# Side-chain replacements in a nanobody against a DUF5004 protein

A site that mixes aromatic and aliphatic side chains with polar groups and exposed backbone poses a problem of balance. Covering nonpolar surface is favorable, but stripping water from a polar group has a cost, and every side chain must fit the space available. A nanobody (VHH) faced this problem on the DUF5004 domain-containing protein from a Saprospiraceae bacterium.

Target sequence: MLLSCEDDISIPDGALQEQIVDLQGSWKVQQVILNGQDVTPLFDFGDIKLTLQMDQGPSDFQIETGDAPFPILTSGTWKYDDPVYPQSISFLSAQNERSVLLAEAPISGNTTFKISFSLGCEDNTYTYIFEKE

Starting nanobody: QVQLVETGGGSVQAGDSLTLSCAASERISSNYEYGWYRQVPGKEREPVAALLLFGFLTNYADSVEGRFTISRDNAKNTMYLRMSSLKPEDTAVYYCAAISMAFFGGDDDYWGQGTQVTVSS

Computed backbone of the complex, before any changes:
């Protein structure tokens, strides 16, 4: 029996690859969790559409929210903290930059991703779950 | 620009009740967390109670849960803090605030000027 560093193991795409995670696409909110409670029925959260673009890495984003609450209200550019193993993404507009946590490690080709952030004190944690259109 | 004006502060005895009001000059959108904060001189301002998601959910600091109740009258653009079983440690300047969920897009947080609450033994 021979073992090597490149043995075939069933590993999720993007987890062990040395390539930039690809989140390009149009993403709509499917679910919102606040402090562990599903609050999705309270607003038309499906009106929130986040378009992420890639051009040799993260580039522009566009955001539409309708009347649903979301912390990103203007379009701009975005980036990973680490493009191979991201734990957060940042949204940038003019001179402002704000980061949100990726609640699960994103994998290229997945149809969902999740962001988490807190408002006020750390006790109010919001998680927005996006599904690819 | 939204203006917030607190009223209802004053001096009371331990065990008394007091209701604070916060009137907003115009309607505050669902992108705001509406709440009460308090500050003791020499300490940082701390959260007391909040209305999350346009008032659908409430959240309280552990020190006031069960004693304080936050509520909202949308027709009057007014938020209330009903404080019961007051203790001397509740003595502080109380501020109402509308804290934007938005990360950027200008300075969107709104604060009132504060109202003093003093609780004597």
């Amino acid at each position: 029996m021979l073992l090597s560093c490149e043995d075939d193991i069933s590993i999720p795409d993007g987890a062990l690859q040395e390539q930039i995670v690809d989140l390009q696409g149009s993403w709509k909110v499917q679910q919102v969790i606040l402090n562990g409670q599903d609050v999705t029925p309270l607003f038309d959260f499906g009106d929130i559409k986040l378009t992420l673009q890639m051009d040799q890495g993260p580039s522009d984003f566009q955001i539409e929210t309708g009347d649903a609450p979301f912390p990103i209200l203007t379009s701009g550019t975005w980036k990973y903290d680490d493009p191979v193993y991201p734990q957060s993404i940042s949204f940038l507009s003019a001179q402002n930059e704000r980061s949100v946590l990726l609640a699960e490690a994103p994998i290229s080709g997945n149809t969902t991703f999740k962001i988490s952030f807190s408002l006020g004190c750390e006790d109010n944690t919001y998680t927005y779950i996006f599904e690819k259109e | 620009q939204v203006q917030l004006v607190e009223t209802g502060g004053g001096s009371v005895q331990a065990g008394d009740s007091l209701t604070l009001s916060c009137a907003a000059s115009e309607r505050i959108s669902s992108n705001y967390e509406y709440g009460w904060y308090r500050q003791v001189p020499g300490k940082e301002r701390e959260p007391v109670a909040a209305l999350l998601l346009f008032g659908f959910l409430t959240n309280y600091a552990d020190s006031v849960e069960g004693r304080f109740t936050i509520s909202r009258d949308n027709a009057k653009n007014t938020m209330y803090l009903r404080m019961s079983s007051l203790k001397p440690e509740d003595t502080a300047v109380y501020y109402c605030a509308a804290i934007s969920m938005a990360f950027f897009g200008g300075d969107d947080d709104y604060w009132g000027q504060g109202t003093q609450v003093t609780v004597s033994s």

All structures and binding effects described here were computed, and none was measured. Each step was compared with the best design so far, called the reference. Residues are numbered sequentially along each chain, not by an antibody convention, and all replacements were in the nanobody.

## Step 1: Leu53Pro, Phe54Trp and Gly106Pro

In CDR2, Leu53 became proline and Phe54 tryptophan, while Gly106 in CDR3 became proline. The starting design had no reliably modelled binding mode, so the old residues had no assignable contacts.

The variant ranked better and became the reference. Pro53 rested against target Tyr126, and Trp54 lay among target Leu34, Val39, Leu42, Phe43, Phe45, Pro69 and Tyr126. Pro106 made no lasting contact. Proline restricts the backbone and may have steadied the loops, but this step could not apportion the credit.

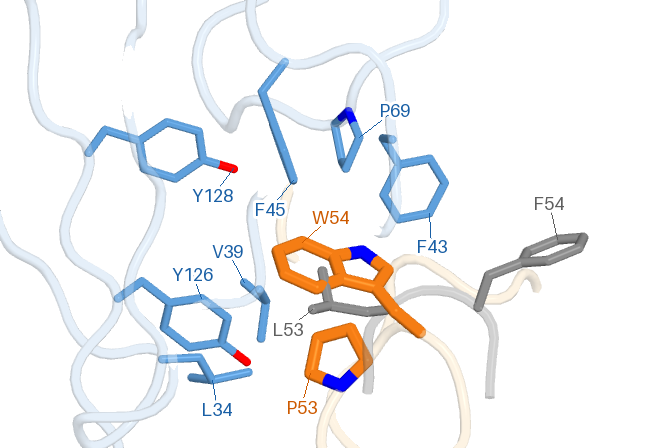
Phe54Trp and Leu53Pro near target Leu34, Phe43, Phe45 and Tyr126, with old side chains gray, new ones orange and target residues blue. In every panel, a dashed line is a polar contact in that particular model; the discussion ignores those that don't recur across predictions.

## Step 2: Ile28Thr and Gly55Ser

Threonine replaced Ile28 in CDR1, and serine replaced Gly55 in CDR2. Neither old residue had consistently touched the target.

The pair was expected to enhance affinity and was kept. Thr28 remained out of contact, Ser55 grazed target Leu34, and nanobody Glu33 lost a hydrogen bond to target Asn124. These contacts did not explain the gain.

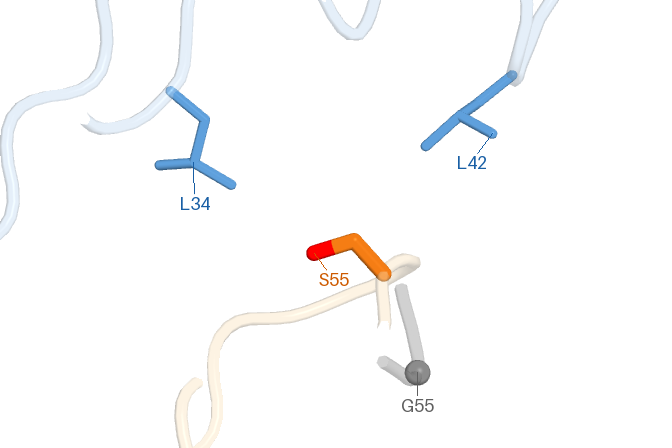
Gly55Ser beside target Leu34 and Leu42.

## Step 3: Trp54Tyr

Trp54, which now lay against target Leu34, Val39, Phe43, Phe45 and Pro69, was changed to tyrosine.

This variant underperformed in silico and was set aside. Tyr54 kept those partners except Val39 and formed a hydrogen bond to target Tyr128. That bond may not have repaid the cost of desolvating a hydroxyl in such nonpolar surroundings.

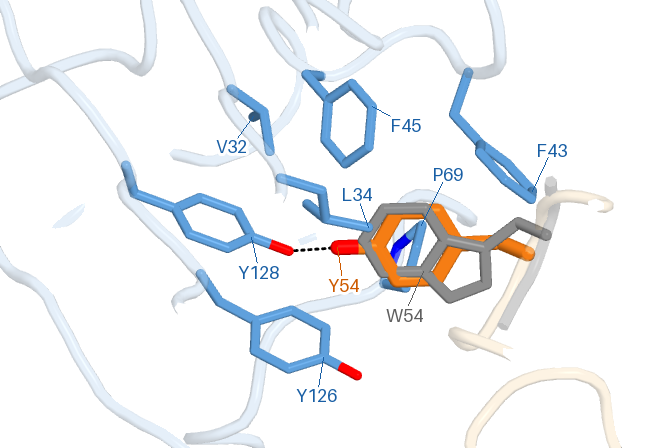
Trp54Tyr among target Leu34, Phe43, Phe45, Pro69 and Tyr128.

## Step 4: Trp54Phe

The same tryptophan, seated in the hydrophobic patch around target Phe43 and Phe45, was returned to phenylalanine.

Phe54 outperformed it in silico and entered the reference. The ring touched target Leu34, Phe43, Phe45 and Pro69, suggesting that the patch suited a compact aromatic group without polar atoms. The gain in step 1 therefore probably came from one or both prolines.

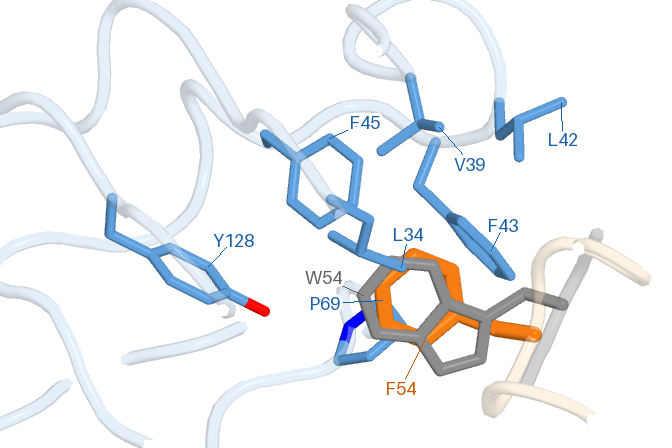
Trp54Phe among target Leu34, Phe43, Phe45 and Pro69.

## Step 5: Phe103Lys

Lysine replaced Phe103 in CDR3. The phenylalanine had contacted target Pro71, Ile72, Arg98, Val100 and Phe117, and its backbone had hydrogen-bonded to that of Pro71.

The replacement was expected to reduce affinity greatly, so Phe103 stayed. Lys103 touched only target Arg98, and the backbone bond was gone. New contacts elsewhere, with target Tyr126 and Leu73, did not compensate. The likely penalties were lost hydrophobic burial and a positive charge placed beside arginine.

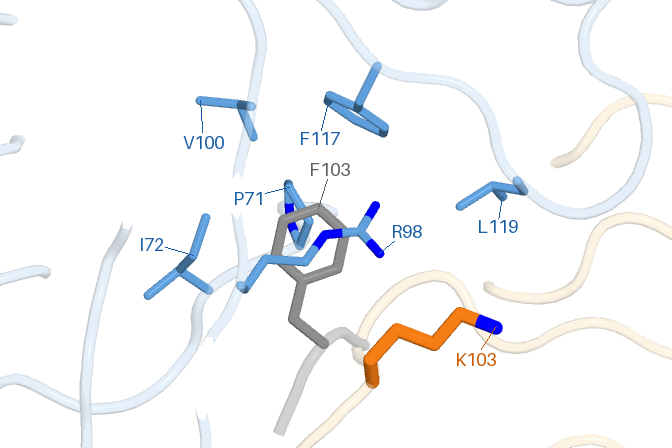
Phe103Lys with target Pro71, Ile72, Arg98, Val100 and Phe117.

## Step 6: Ala102Leu

Ala102 in CDR3, whose contact with target Pro71 and Leu73 was marginal, became leucine.

The variant ranked better, and Leu102 was carried forward. It settled against both target residues, probably because its longer side chain covered nonpolar surface that a methyl group could scarcely reach.

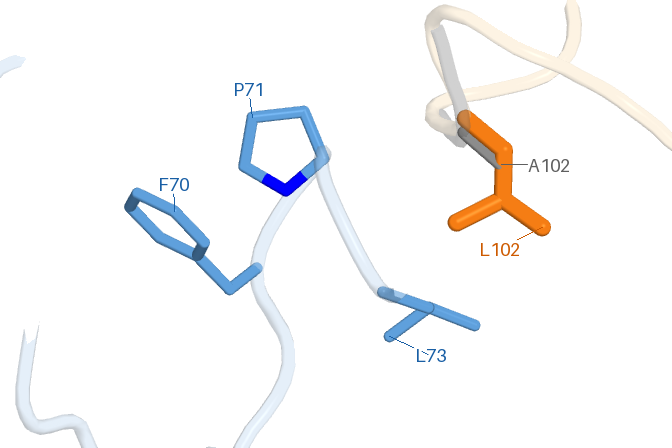
Ala102Leu beside target Phe70, Pro71 and Leu73.

## Step 7: Pro53Leu and Leu102Arg

Pro53, resting on target Tyr126, reverted to leucine, while Leu102, against target Pro71 and Leu73, became arginine.

The pair ranked far worse and was dropped. Leu53 reached additional target residues, Leu34, Val39 and Pro69, but Arg102 retained only Leu73. Among other shifts, nanobody Phe54 left target Leu34, and nanobody Glu33 lost its hydrogen bonds to the backbone of target Gly120 and Cys121. A displaced CDR2, a charge on nonpolar surface, or both could have been responsible.

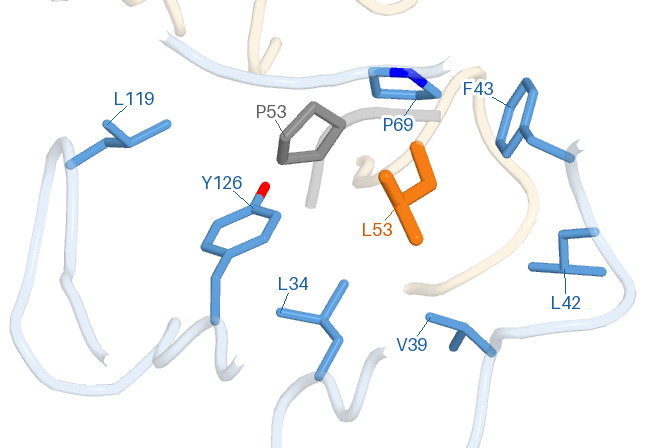
Pro53Leu near target Leu34, Val39, Pro69 and Tyr126.

## Step 8: Ile99Glu, Leu102Ala and Phe104Gly

These replacements all lay in CDR3. Ile99 had touched target Leu119 and Gly120, and Leu102 target Pro71 and Leu73. Phe104 had lain against target Ile72 and the strand residues Phe91, Leu92, Ser93, Asn96, Glu97 and Arg98.

The variant underperformed severely in silico and was not kept. No dependable binding mode remained. Removing so much hydrophobic surface while adding a charge plausibly unseated CDR3, although the individual effects were not separable.

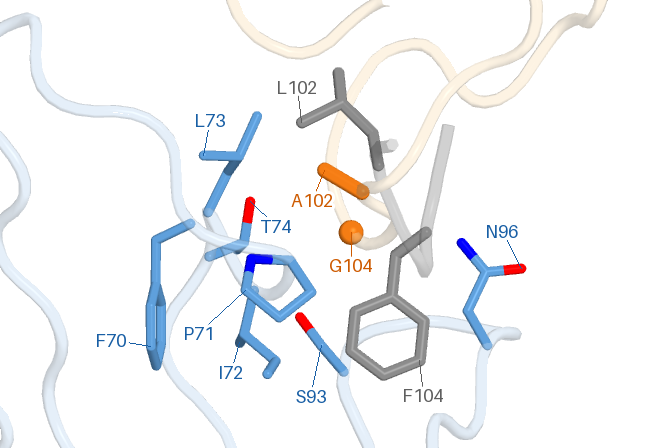
Phe104Gly and Leu102Ala with target Pro71, Ile72, Leu73, Ser93 and Asn96.

## Step 9: Leu52Ala

Leu52 in CDR2, in contact with target Leu34 and Asn124, was shortened to alanine.

This was expected to reduce affinity sharply, and leucine was retained. Ala52 touched target Leu34 and Tyr126. Target Asn124 lost its hydrogen bond to nanobody Asn59 and gained one to nanobody Glu33, while nanobody Tyr37 and Ala50 met target Gly120 and Cys121, respectively. The shape of leucine may have held this region in a more favorable arrangement.

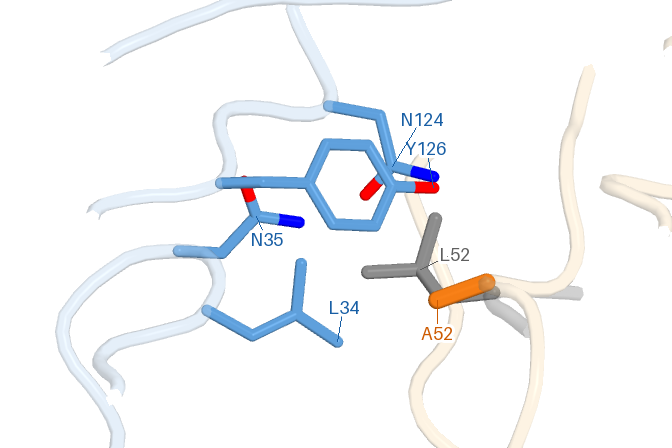
Leu52Ala near target Leu34, Asn35, Asn124 and Tyr126.

## Step 10: Leu52Ile and Ser55Pro

Isoleucine replaced Leu52 next to target Leu34 and Asn124, and proline replaced Ser55, which had brushed target Leu34, Val39 and Leu42.

The variant ranked much worse, leaving the reference unchanged. Ile52 kept the same partners, but Pro55 had no persistent contact. Nanobody Phe54, Leu57 and Ile99 parted from target Pro69, Gln37 and Leu119, respectively, though other contacts formed. Either replacement might have distorted CDR2.

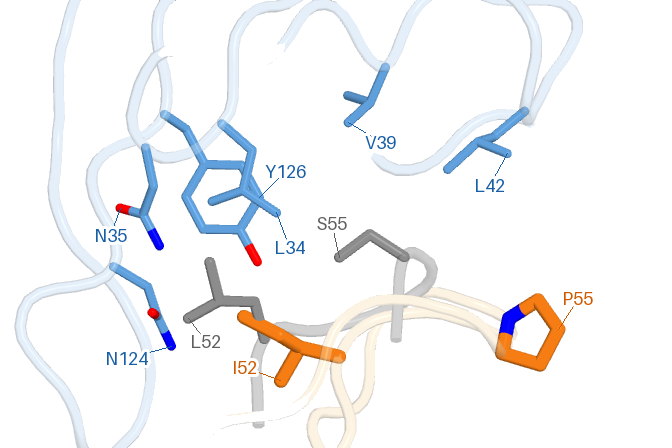
Leu52Ile and Ser55Pro with target Leu34, Val39, Leu42 and Asn124.

## Step 11: Ser55Phe and Ser100Lys

Ser55, at the fringe of target Leu34, Val39 and Leu42, became phenylalanine. Ser100 in CDR3, lightly touching target Leu119, became lysine.

The pair underperformed by a wide margin in silico and was discarded. The nanobody could no longer be placed with confidence. One or both positions may have lacked room for a large side chain, since light contact need not mean free space.

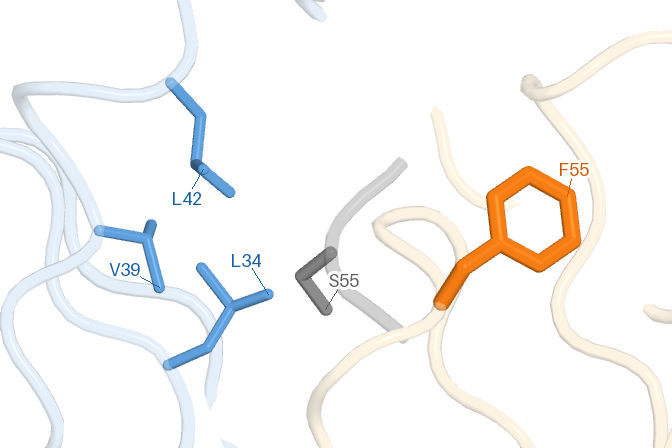
Ser55Phe, with the variant laid onto the earlier design's pose, near target Leu34, Val39 and Leu42.

## Step 12: Met101Tyr

Tyrosine replaced Met101 in CDR3, which had contacted target Pro69, Phe70, Pro71, Leu119 and Tyr128.

Predicted affinity was essentially unchanged, and methionine stayed. Tyr101 preserved those contacts, added target Phe117 and Tyr126, and hydrogen-bonded to target Tyr128. The cost of accommodating a rigid ring and its hydroxyl may have offset these additions.

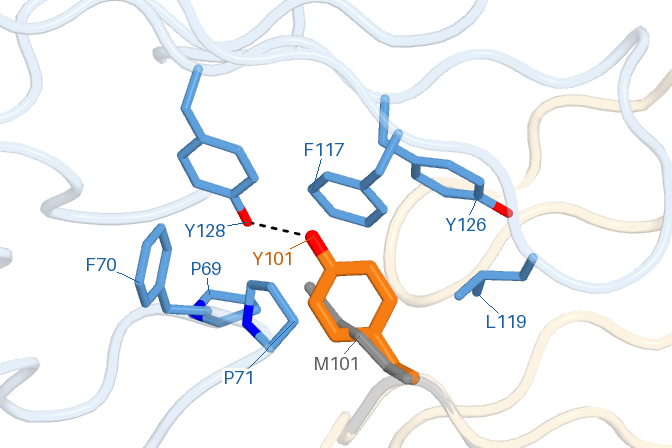
Met101Tyr among target Pro69, Phe70, Pro71, Phe117, Tyr126 and Tyr128.

## Step 13: Leu52Ile

Leu52, the neighbor of target Leu34 and Asn124, was now changed to isoleucine alone.

The variant ranked far worse and was rejected. Ile52 added contacts with target Asn35 and Tyr126, and nanobody Glu33 gained a hydrogen bond to target Asn124, so the contacts offered no clear explanation. Branching nearer the backbone may have fitted poorly. This replacement could by itself have accounted for the result of step 10.

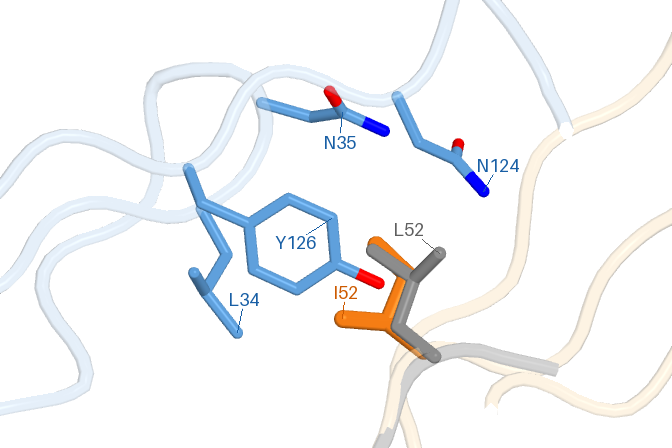
Leu52Ile near target Leu34, Asn35, Asn124 and Tyr126.

## Step 14: Asn59Leu, Leu102Pro and Phe104Trp

Leucine replaced Asn59 in CDR2, a hydrogen-bond partner of target Asn124. Proline replaced Leu102 beside target Pro71 and Leu73, and tryptophan replaced Phe104 against target Ile72 and the neighboring strands.

The combination was expected to reduce affinity substantially and was not adopted. It yielded no reliable model of the complex. Leucine's side chain cannot form hydrogen bonds, and proline might have bent CDR3 unfavorably, but neither cause was isolated.

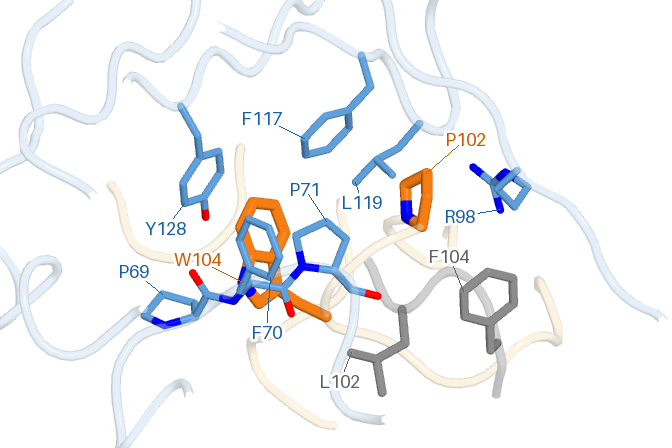
Phe104Trp and Leu102Pro, with the variant laid onto the earlier design's pose, near target Phe70, Pro71, Arg98 and Phe117.

## Step 15: Phe104Trp

Phe104, lying against target Ile72, Phe91 to Ser93 and Asn96 to Arg98, became tryptophan with no other change.

The variant ranked about level with the reference, which kept phenylalanine. Trp104 held the same partners and added a hydrogen bond to target Thr74. The position apparently accepted either ring, which pointed to Asn59Leu, Leu102Pro or a combined effect as the difficulty in step 14.

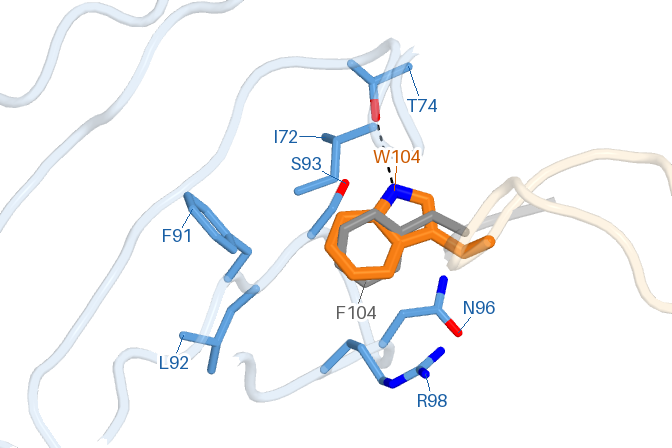
Phe104Trp with target Ile72, Thr74, Phe91, Ser93 and Arg98.

## Step 16: Pro53Leu, Ser55Gly and Ile99Glu

Pro53, on target Tyr126, and Ser55, skimming target Leu34, Val39 and Leu42, reverted to leucine and glycine. Ile99, against target Leu119 and Gly120, became glutamate.

The variant underperformed markedly in silico and was set aside. Leu53 met target Leu34, Val39 and Pro69, Gly55 had no stable contact, and Glu99 only grazed target Gly120 and Cys121. As in step 7, nanobody Glu33 lost its bonds to the target backbone and nanobody Phe54 left target Leu34. This suggested that the shared Pro53Leu caused the shift, although its part in the predicted loss remained uncertain.

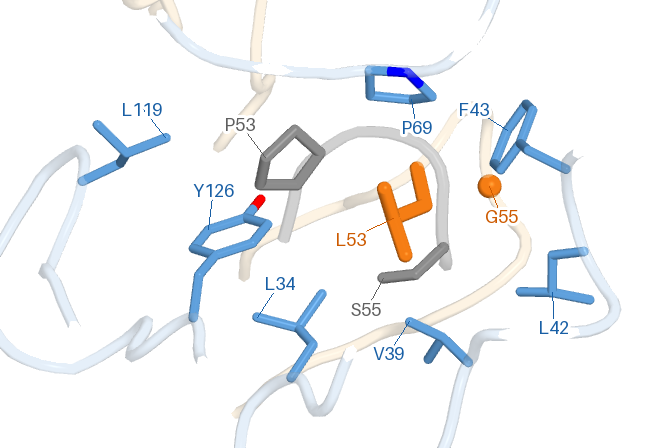
Pro53Leu and Ser55Gly near target Leu34, Val39, Pro69 and Tyr126.

## The resulting design: Ile28Thr, Leu53Pro, Gly55Ser, Ala102Leu and Gly106Pro

The reference established in step 6 was the best overall. It ranked far better than the start, and its interface was predicted with confidence.

Final nanobody: QVQLVETGGGSVQAGDSLTLSCAASERTSSNYEYGWYRQVPGKEREPVAALLPFSFLTNYADSVEGRFTISRDNAKNTMYLRMSSLKPEDTAVYYCAAISMLFFGPDDDYWGQGTQVTVSS

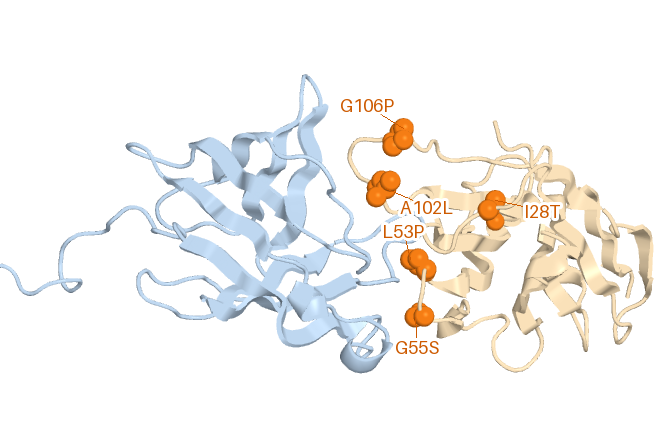
The whole final complex, with the target pale blue, the nanobody pale orange and side chains that differ from the start as orange spheres.

## What the predictions favored

The predictions favored a largely hydrophobic interface carried by CDR3 and CDR2. In CDR3, Phe103 lay against target Pro71 and Phe117, Leu102 covered target Pro71 and Leu73, and Ile99 met target Leu119. Large side chains served at nanobody positions 101 (methionine or tyrosine) and 104 (phenylalanine or tryptophan).

In CDR2, the preferences were leucine at 52 and phenylalanine at 54, the latter facing target Phe43 and Phe45. Proline at 53 and serine at 55 were supported only by combined replacements. Nanobody Leu57 covered target Leu34 and Gln37. Hydrogen bonds joined nanobody Glu33 to target Tyr126 and the backbone of Gly120 and Cys121, and nanobody Asn59 to target Asn124.

The predictions disfavored lysine at nanobody position 103, alanine or isoleucine at 52, and tyrosine at 54. They also disfavored combinations that put charge at 99 or 102, stripped the ring from 104, or added bulk at 55 and 100. Extra hydrogen bonds from positions 54, 101 and 104 brought no predicted gain, so the better guide at this site was the fit of nonpolar side chains.